# Designing an antibody Fv against CbpM

The target is the chaperone modulatory protein CbpM from Hyphomicrobiales, or possibly one domain of it.

Target sequence: MTPTTPPTSSPTSSPTSSPMSQQDFLVHSGIEVVTLEIWLDRQWILPDRTAGDPRFTAMDLARARLIRDLIRDFGVNDEGVGVILHLTDQLYDLRRALTALRDAQAAP

Starting Fv, with each chain numbered sequentially: VH: QVQLQQPGAELVKPGASVKLSCKASGYTLIEYNMNWVKQRPGQGLEWIGNVYLLILFANYNEKFKNKATLTVDTSSSTAYMQLSSLTSDDSAFYYCVRSSQNIFDYWGQGTLVTVSA VL: EIVMTQAAPSVPVTPGESVSISCRSSKSLLDDELGNVLNWFLQRPGQSPQLLIYRASNRASGVPDRFSGSGSETAFTLRTSRVEAEDVGVYYCMQSVGRKGTFGSGTKLELK

Folding the sequences together gives this model.
């Protein structure tokens, strides 16, 4: 009954809306629901829950794809993924701060 | 929709360096990796390396790690490959190719590099 | 290092016939989550390569359904039914398990 039929949608497709529902997130990320539950529990993915149901952004999608790449392409263990994600978040924040500083210096 | 724009040709002298560009548009850059592929005229394809865009980490085929340097300027959505110490063996088409989760779904049109004295 | 072998350098075909192109890998391409990490590309004369099949058996967007892929682990086949003139070109298989990609040497599809 549970054939391993390839999914009809491409796992490289861009989402049609952002933020997206959990179902849309699973389709675009190509991960299984059990995997997402684990990553949410580990706080590797942190969706917006202020409206109750989780809502995912394009950054969350990129993050999910990175996690898979780290595990599969680089052989990173779970502890390493957590460290890398933390450092990546710090890098992203610093890049945003740098961009804001440059924009303030170039302000008309 | 999705576009990877590369200049058509570069004529360069032996011993020089060249920096090839690949301007991406029509998609969210950080969701994908950018790859580079070499093809000598009339011959097969060789993977050079990629950049994992969210972490800006370049990963190289050992054959090319002393020849190619891969970078990305996220503010201009442009990936670059610099080829150094050019010889006639470097005369080829060079393609940029986006990928995600090992699926290589969009190719640039390629830049023909001709190394000629 | 994973070696990709396409034993036939060319395959002559008559328009309207079916053809199969083989690709073998020196190691299994089967991934626990992704399945068989094997891409097929067509490079038409004077063009860049185009993705036809990903993960061994999935057609890429916009690819006609006369193209299909099959196989698992180390042996893979691309099949095209009712060959058309636009199908002429060089077919490459590619693996990208881990951090390195490797292409097969290519199989040229030629009209008789």
């Amino acid at each position: 009954m549970t054939p391993t039929t390839p999914p009809t949608s491409s796992p490289t497709s861009s989402p049609t809306s952002s933020p997206m529902s959990q179902q849309d997130f699973l389709v675009h990320s190509g991960i299984e629901v059990v995997t997402l539950e684990i990553w949410l529990d580990r706080q590797w993915i942190l969706p917006d829950r202020t409206a109750g149901d989780p809502r995912f952004t394009a950054m969350d999608l990129a993050r999910a794809r990175l996690i898979r790449d780290l595990i599969r392409d680089f052989g990173v263990n779970d502890e390493g993924v957590g460290v890398i994600l933390h450092l990546t978040d710090q890098l992203y924040d610093l890049r945003r701060a740098l961009t804001a500083l440059r924009d303030a210096q170039a302000a008309p | 929709q999705v576009q990877l724009q590369q200049p058509g040709a570069e004529l360069v002298k032996p011993g020089a360096s060249v920096k090839l560009s690949c301007k991406a548009s029509g998609y969210t850059l950080i969701e994908y990796n950018m790859n580079w592929v070499k093809q000598r005229p009339g011959q097969g394809l060789e993977w050079i390396g990629n950049v994992y865009l969210l972490i800006l980490f370049a990963n190289y085929n050992e054959k090319f790690k002393n020849k190619a340097t891969l970078t990305v300027d996220t503010s201009s959505s442009t990936a670059y490959m610099q080829l150094s110490s050019l010889t006639s063996d470097d005369s080829a088409f060079y393609y940029c190719v986006r990928s995600s989760q090992n699926i290589f779904d969009y190719w640039g049109q390629g830049t023909l590099v001709t190394v000629s004295a | 290092e994973i070696v990709m072998t396409q034993a036939a350098p060319s395959v002559p075909v008559t328009p309207g016939e079916s053809v199969s192109i083989s690709c073998r890998s020196s190691k299994s391409l089967l991934d626990d989550e992704l399945g068989n990490v094997l891409n097929w590309f067509l490079q038409r004369p004077g063009q860049s390569p185009q993705l036809l099949i990903y993960r061994a058996s999935n057609r890429a967007s916009g690819v006609p359904d006369r193209f299909s892929g099959s196989g698992s682990e180390t042996a893979f086949t691309l099949r095209t039914s009712r060959v058309e003139a636009e199908d002429v070109g060089v077919y490459y298989c590619m693996q990208s398990v881990g951090r390195k990609g490797t292409f097969g040497s290519g199989t040229k599809l030629e009209l008789k």

All structures and outcomes described here are computed predictions, not experimental measurements.

## The third loops and their neighbours

The first step is heavy-chain S100V, and with it predicted binding comes out stronger than for the parent. The serine, in CDR-H3, only grazes target T12 and R65, whereas valine packs against both. Although light-chain L34 loses contact with target R68, the branched, nonpolar side chain probably fills this space better. The edit is carried forward.

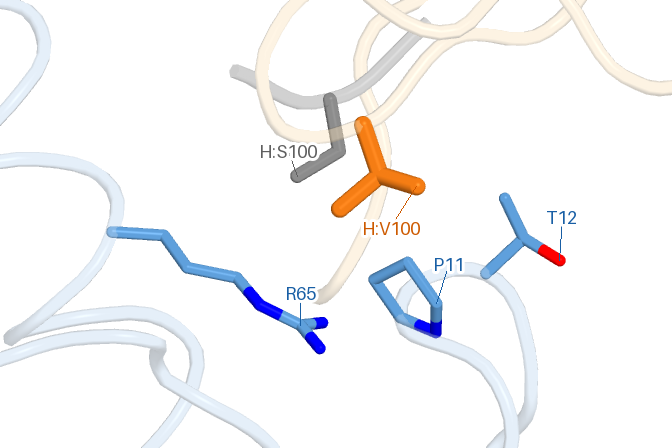
Heavy-chain S100V near target P11, T12 and R65, with the old side chain in gray, the new one in orange and target residues in blue. In every panel, a dashed line is a polar contact in that particular model; the text follows the consensus of the predictions, so the two can differ.

The second step, heavy-chain N33D/I55F/R98K with light-chain D31N, probably impairs binding severely. In the parent, heavy-chain I55 rests on target L66 and T88, light-chain D31 forms a salt bridge with target R72, and heavy-chain N33 and R98 lie lightly against target D69 and T12, respectively. The variant cannot be placed on the target with confidence. Bringing an acid near target D69, enlarging a packed residue and removing a salt bridge could each contribute. The parent stays.

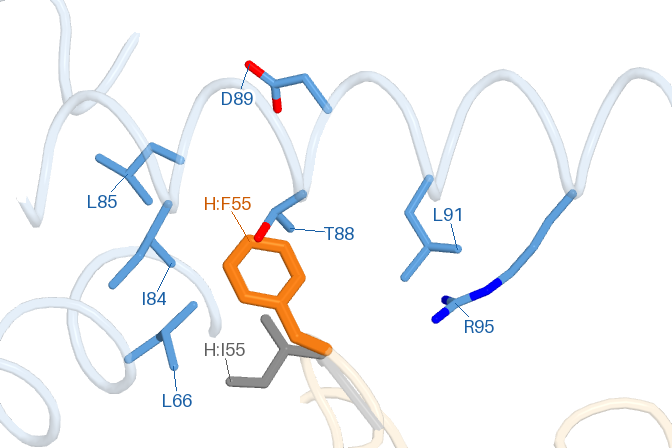
Heavy-chain I55F, laid onto the parent's pose, near target L66, T88 and their neighbours.

If the binder undergoes light-chain R99I, its complex is predicted to form far less readily. This CDR-L3 arginine packs against target F74, and with isoleucine no reliable pose emerges. Nonpolar character alone is evidently insufficient beside this ring; the arginine's reach, or its charge near target D73, may matter. The edit is rejected.

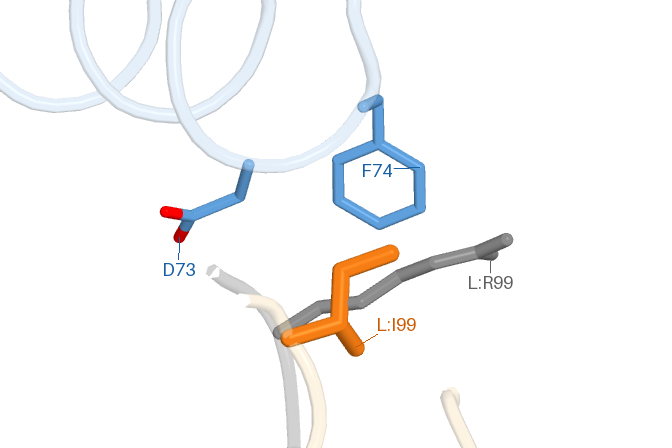
Light-chain R99I, laid onto the parent's pose, near target D73 and F74.

The computed affinity of the heavy-chain Y52W/I55Y and light-chain G98S/R99D variant comes out far behind the parent's. Heavy-chain Y52 had packed on target D69 and F74 and hydrogen-bonded to D73, which light-chain G98 also brushes. Two packed CDR-H2 residues now grow larger, and light-chain position 99 turns acidic near target D73. Crowding and repulsion are both plausible, but the pose is too uncertain to distinguish them. The variant is dropped.

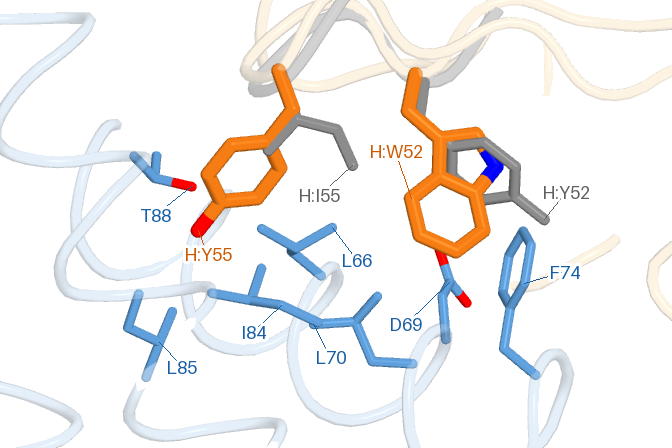
Heavy-chain Y52W/I55Y, laid onto the parent's pose, near target L66, D69, F74 and T88.

## Around target R65, D69 and D73

Predicted affinity for the heavy-chain N102K variant goes up sharply. The CDR-H3 asparagine scarcely reaches target D73, while the longer, positive lysine forms a salt bridge with it, apparently outweighing the nearby like charge of target R68. Heavy-chain Y52 also gains packing on target L66 and a hydrogen bond to D69, and heavy-chain E31 meets target A58. This variant becomes the parent.

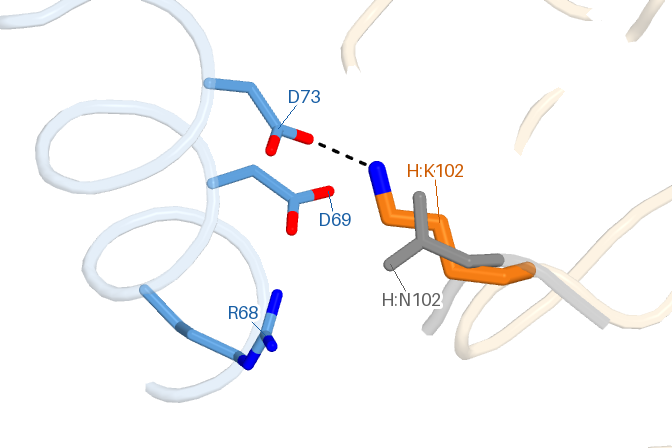
Heavy-chain N102K near target R68, D69 and D73.

With heavy-chain Y32I/D105E and light-chain L34Y/G98N, modelled binding comes out much weaker than for the parent. Heavy-chain position 32 loses its hydrogen bond to the backbone of target T12, although heavy-chain E105 and R98 each gain one to that residue. The two light-chain positions keep their contacts with target R68 and D73. Heavy-chain Y52 turns toward target D73, giving up L66 and its bond to D69. This rearrangement may be costly, but no single edit can be blamed, and none is kept.

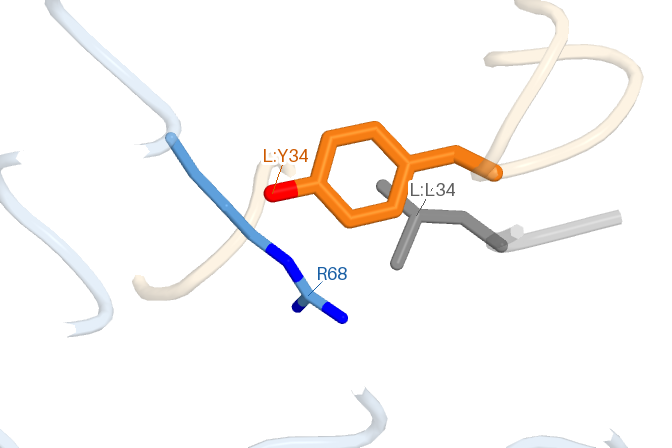
Light-chain L34Y beside target R68.

Heavy-chain Y52I probably impairs binding. The tyrosine spans target L66, D69 and F74 and hydrogen-bonds to D69; isoleucine retains only F74. Heavy-chain L54 and N59 also lose contact with target M59 and F74, respectively. A ring tipped with a hydroxyl seems well suited to this partly nonpolar, partly acidic surface, and the tyrosine stays.

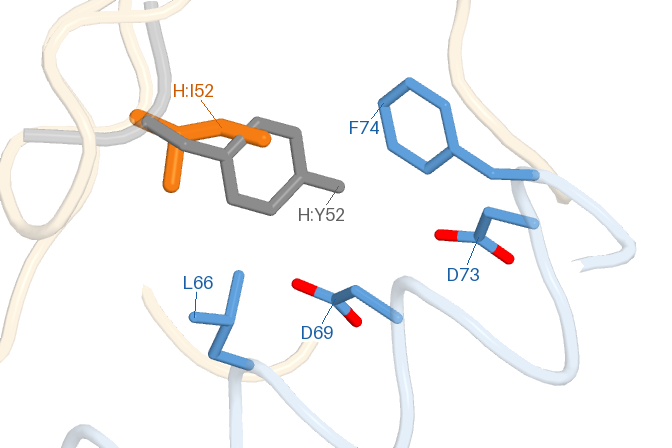
Heavy-chain Y52I near target L66, D69, D73 and F74.

If the binder undergoes light-chain K100T, the complex is expected to form about as readily. Neither residue makes a lasting target contact at this CDR-L3 position, which probably explains the indifference. The parent is retained.

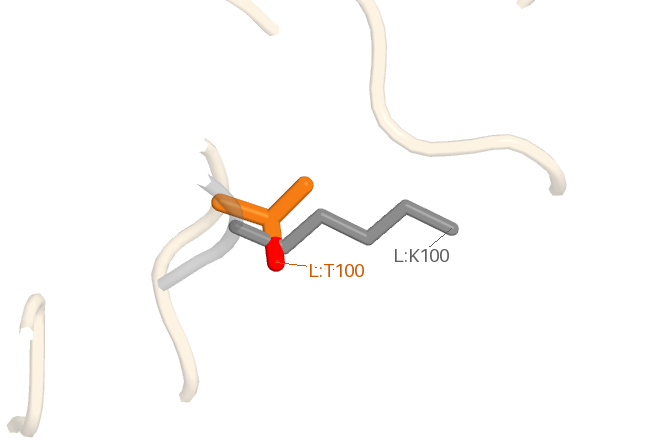
Light-chain K100T, with no target residue close enough to be drawn.

The predicted affinity of the heavy-chain I30G/V100I/Q101L and light-chain R99K variant comes out far behind the parent's. In the heavy chain, G30 gives up packing on target M59, and L101 cannot reproduce the glutamine's hydrogen bonds to target R65 and the S29 backbone. Heavy-chain I100 keeps the valine's contacts, and light-chain K99 touches target D73 as well as F74. Heavy-chain Y52 again leaves target L66 and bonds to D73. The lost packing and polar contacts are likely causes, though the edits are not tested separately. All are discarded.

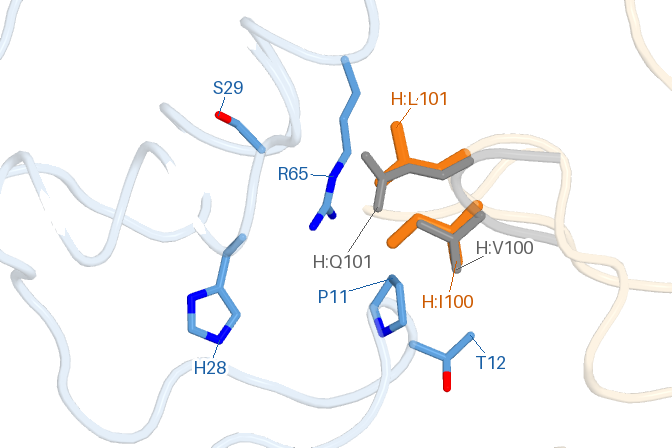
Heavy-chain V100I/Q101L near target P11, T12, H28, S29 and R65.

Predicted affinity for the heavy-chain L53P/Q101D and light-chain V97L/G101A variant goes up. Heavy-chain D101 trades the glutamine's hydrogen bonds for salt bridges with target R65 and R68, and packs on P11 and R65. Heavy-chain position 53, formerly just brushing target Y92, now makes a backbone hydrogen bond to R95, while heavy-chain L56 gains target L91. Neither new light-chain residue holds a target contact, and heavy-chain E31 and Y32 lose hydrogen bonds to target S14 and T12. An acid between two arginines is an attractive explanation, but credit belongs to the set, and all four edits are carried forward.

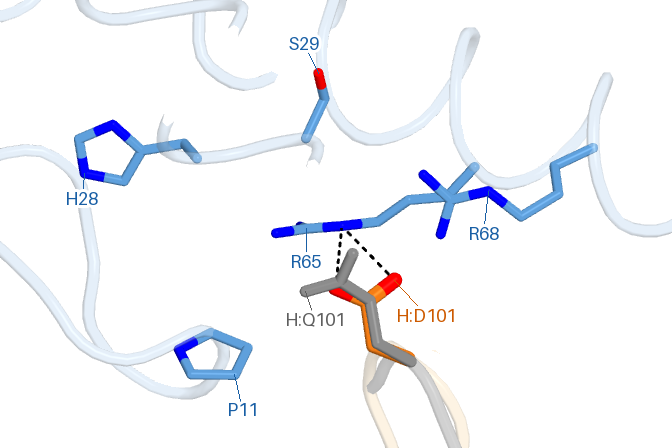
Heavy-chain Q101D near target P11, H28, S29, R65 and R68.

## The target's helical face

With heavy-chain L54W, computed binding comes out weaker than for the parent. The CDR-H2 leucine sits on target A62 and L66, and tryptophan adds M59 and R63. However, the pose shifts: heavy-chain Y52 leaves target F74, and heavy-chain P53 and L56 lose target R95 and L91. The large ring probably wins its extra contacts by displacing the rest of the loop. Leucine stays.

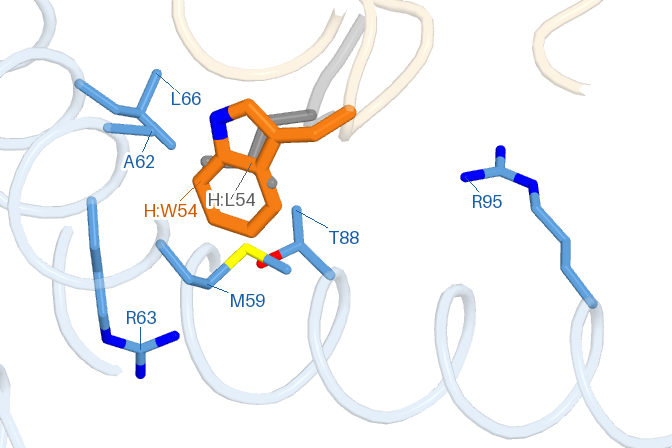
Heavy-chain L54W near target M59, A62, R63 and L66.

Heavy-chain E31Q probably makes no difference to binding. This CDR-H1 glutamate packs on target A58 and has no salt bridge in the parent, so its charge appears dispensable. Glutamine also touches target M59 and A62, without evident benefit, and is not adopted.

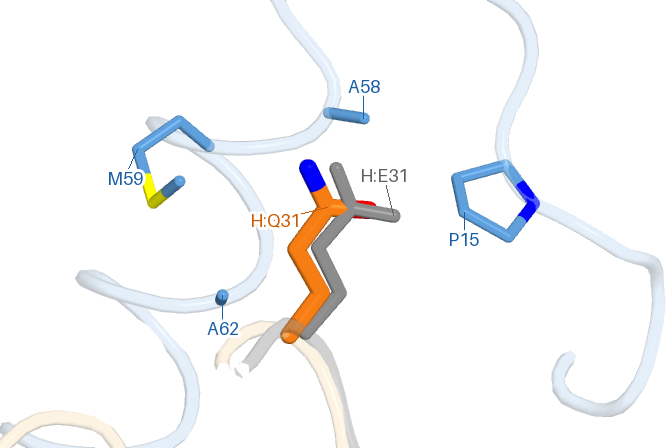
Heavy-chain E31Q near target P15, A58, M59 and A62.

If the binder undergoes heavy-chain L54V/F57G/R98Q/D105I, the complex is predicted to form far less readily. In the heavy chain, V54 keeps target L66 but loses A62, G57 no longer covers target F74, and Q98 and I105 both let go of target T12. The pose moves, with heavy-chain Y52 once more leaving target L66 for D73. Several patches are probably weakened together, and the parent stands.

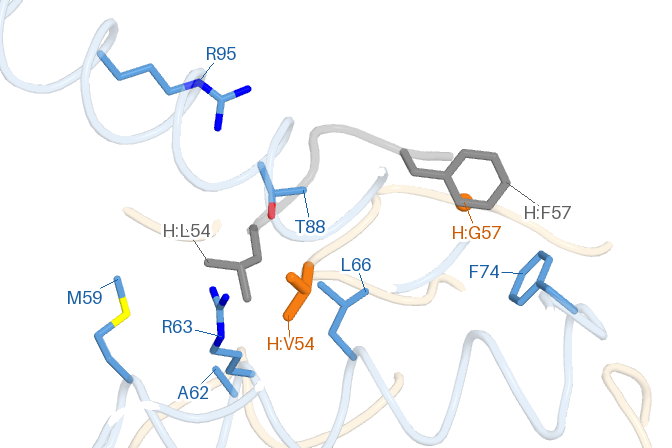
Heavy-chain L54V/F57G near target A62, L66, F74 and their neighbours.

## Target R72, F74 and the N-terminal loop

The modelled affinity of the light-chain E33Q variant comes out even with the parent's. The CDR-L1 glutamate forms salt bridges with target R68 and R72. Glutamine instead hydrogen-bonds to R72 and packs on it and on target G30. These contacts, along with nearby binder acids, may compensate for the missing charge. The glutamate is retained.

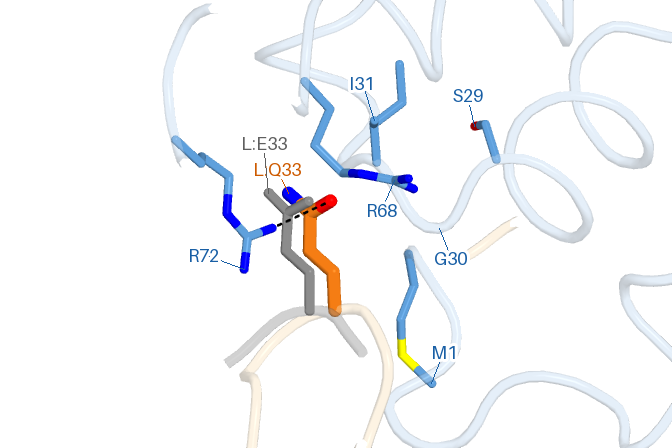
Light-chain E33Q near target G30, R68 and R72.

Predicted affinity for the heavy-chain F57H variant stays about the same. Histidine packs on target F74 as phenylalanine does, with small contact changes elsewhere, suggesting that either flat ring can serve at this CDR-H2 position. The parent is unchanged.

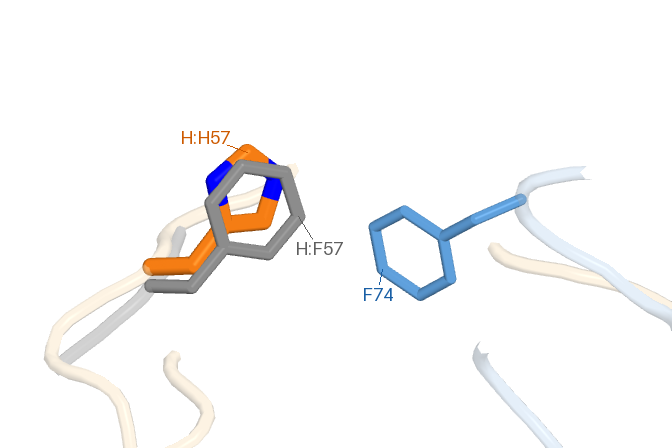
Heavy-chain F57H beside target F74.

With heavy-chain R98F/I103V and light-chain Y54I/G98A, predicted binding comes out much weaker than for the parent. Heavy-chain R98 had hydrogen-bonded to the backbone of target T12, heavy-chain I103 had packed on target P11 and T12, and the light-chain framework residue Y54 had rested on P11. None of the four replacements keeps a steady target contact. The pose shifts, and heavy-chain V100 also loses target T12. Release of the N-terminal loop is a plausible collective cause, and the edits are rejected.

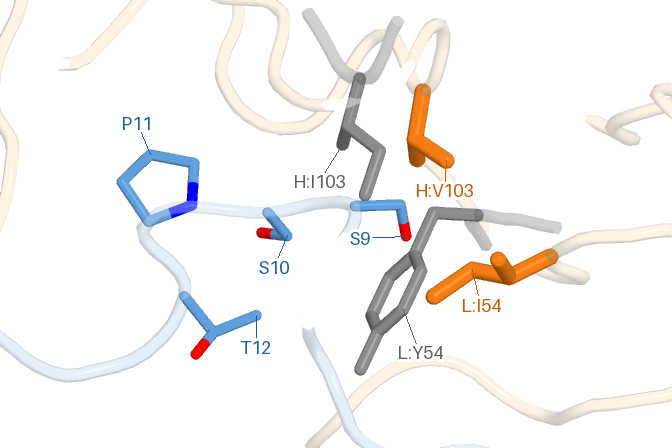
Light-chain Y54I and heavy-chain I103V near target S9, S10, P11 and T12.

Light-chain R55N probably makes no difference to binding. The CDR-L2 arginine packs on target P11, and the shorter asparagine loses that contact. Heavy-chain P53 and L56 also lose target R95 and L91, which suggests that none of these three contacts is decisive. The parent is kept.

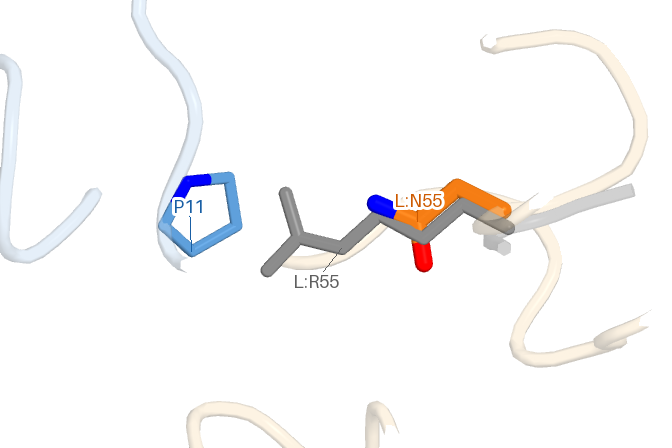
Light-chain R55N beside target P11.

## The whole interface

The best design carries heavy-chain L53P/S100V/Q101D/N102K and light-chain V97L/G101A. Its interface is modelled with confidence, and it is predicted to bind far better than the starting Fv.

Final sequence: VH: QVQLQQPGAELVKPGASVKLSCKASGYTLIEYNMNWVKQRPGQGLEWIGNVYPLILFANYNEKFKNKATLTVDTSSSTAYMQLSSLTSDDSAFYYCVRSVDKIFDYWGQGTLVTVSA VL: EIVMTQAAPSVPVTPGESVSISCRSSKSLLDDELGNVLNWFLQRPGQSPQLLIYRASNRASGVPDRFSGSGSETAFTLRTSRVEAEDVGVYYCMQSLGRKATFGSGTKLELK

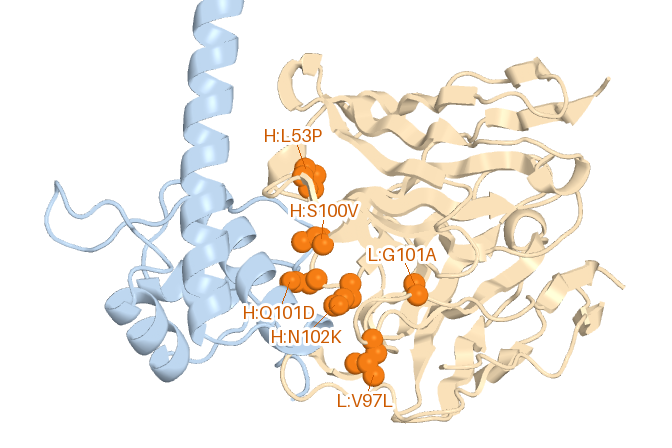
The final complex, with the target in pale blue, the binder in pale orange and side chains that differ from the start as orange spheres.

The predictions favor a CDR-H3 that matches the target's charges locally: a compact nonpolar valine at heavy-chain position 100 against target T12 and R65, an acid at 101 between target R65 and R68, and a lysine at 102 reaching target D73. The valine and lysine are each supported by a single edit, the acid only as part of a group. Acidic CDR-L1 residues face target R72, although light-chain position 33 tolerates an amide.

On the helical face, the predictions favor tyrosine at heavy-chain position 52, a medium-sized leucine at 54 against target A62 and L66, and a ring at 57 against target F74, which light-chain R99 also contacts. Grouped edits suggest, less directly, keeping heavy-chain I30 on target M59, heavy-chain I55 on target L66 and T88, and the hold of heavy-chain R98, I103 and D105 and light-chain Y54 on target P11 and T12. They argue against isoleucine at heavy-chain 52 or light-chain 99, tryptophan at heavy-chain 54, and combinations that pull heavy-chain Y52 off target L66 or release the target's N-terminal loop.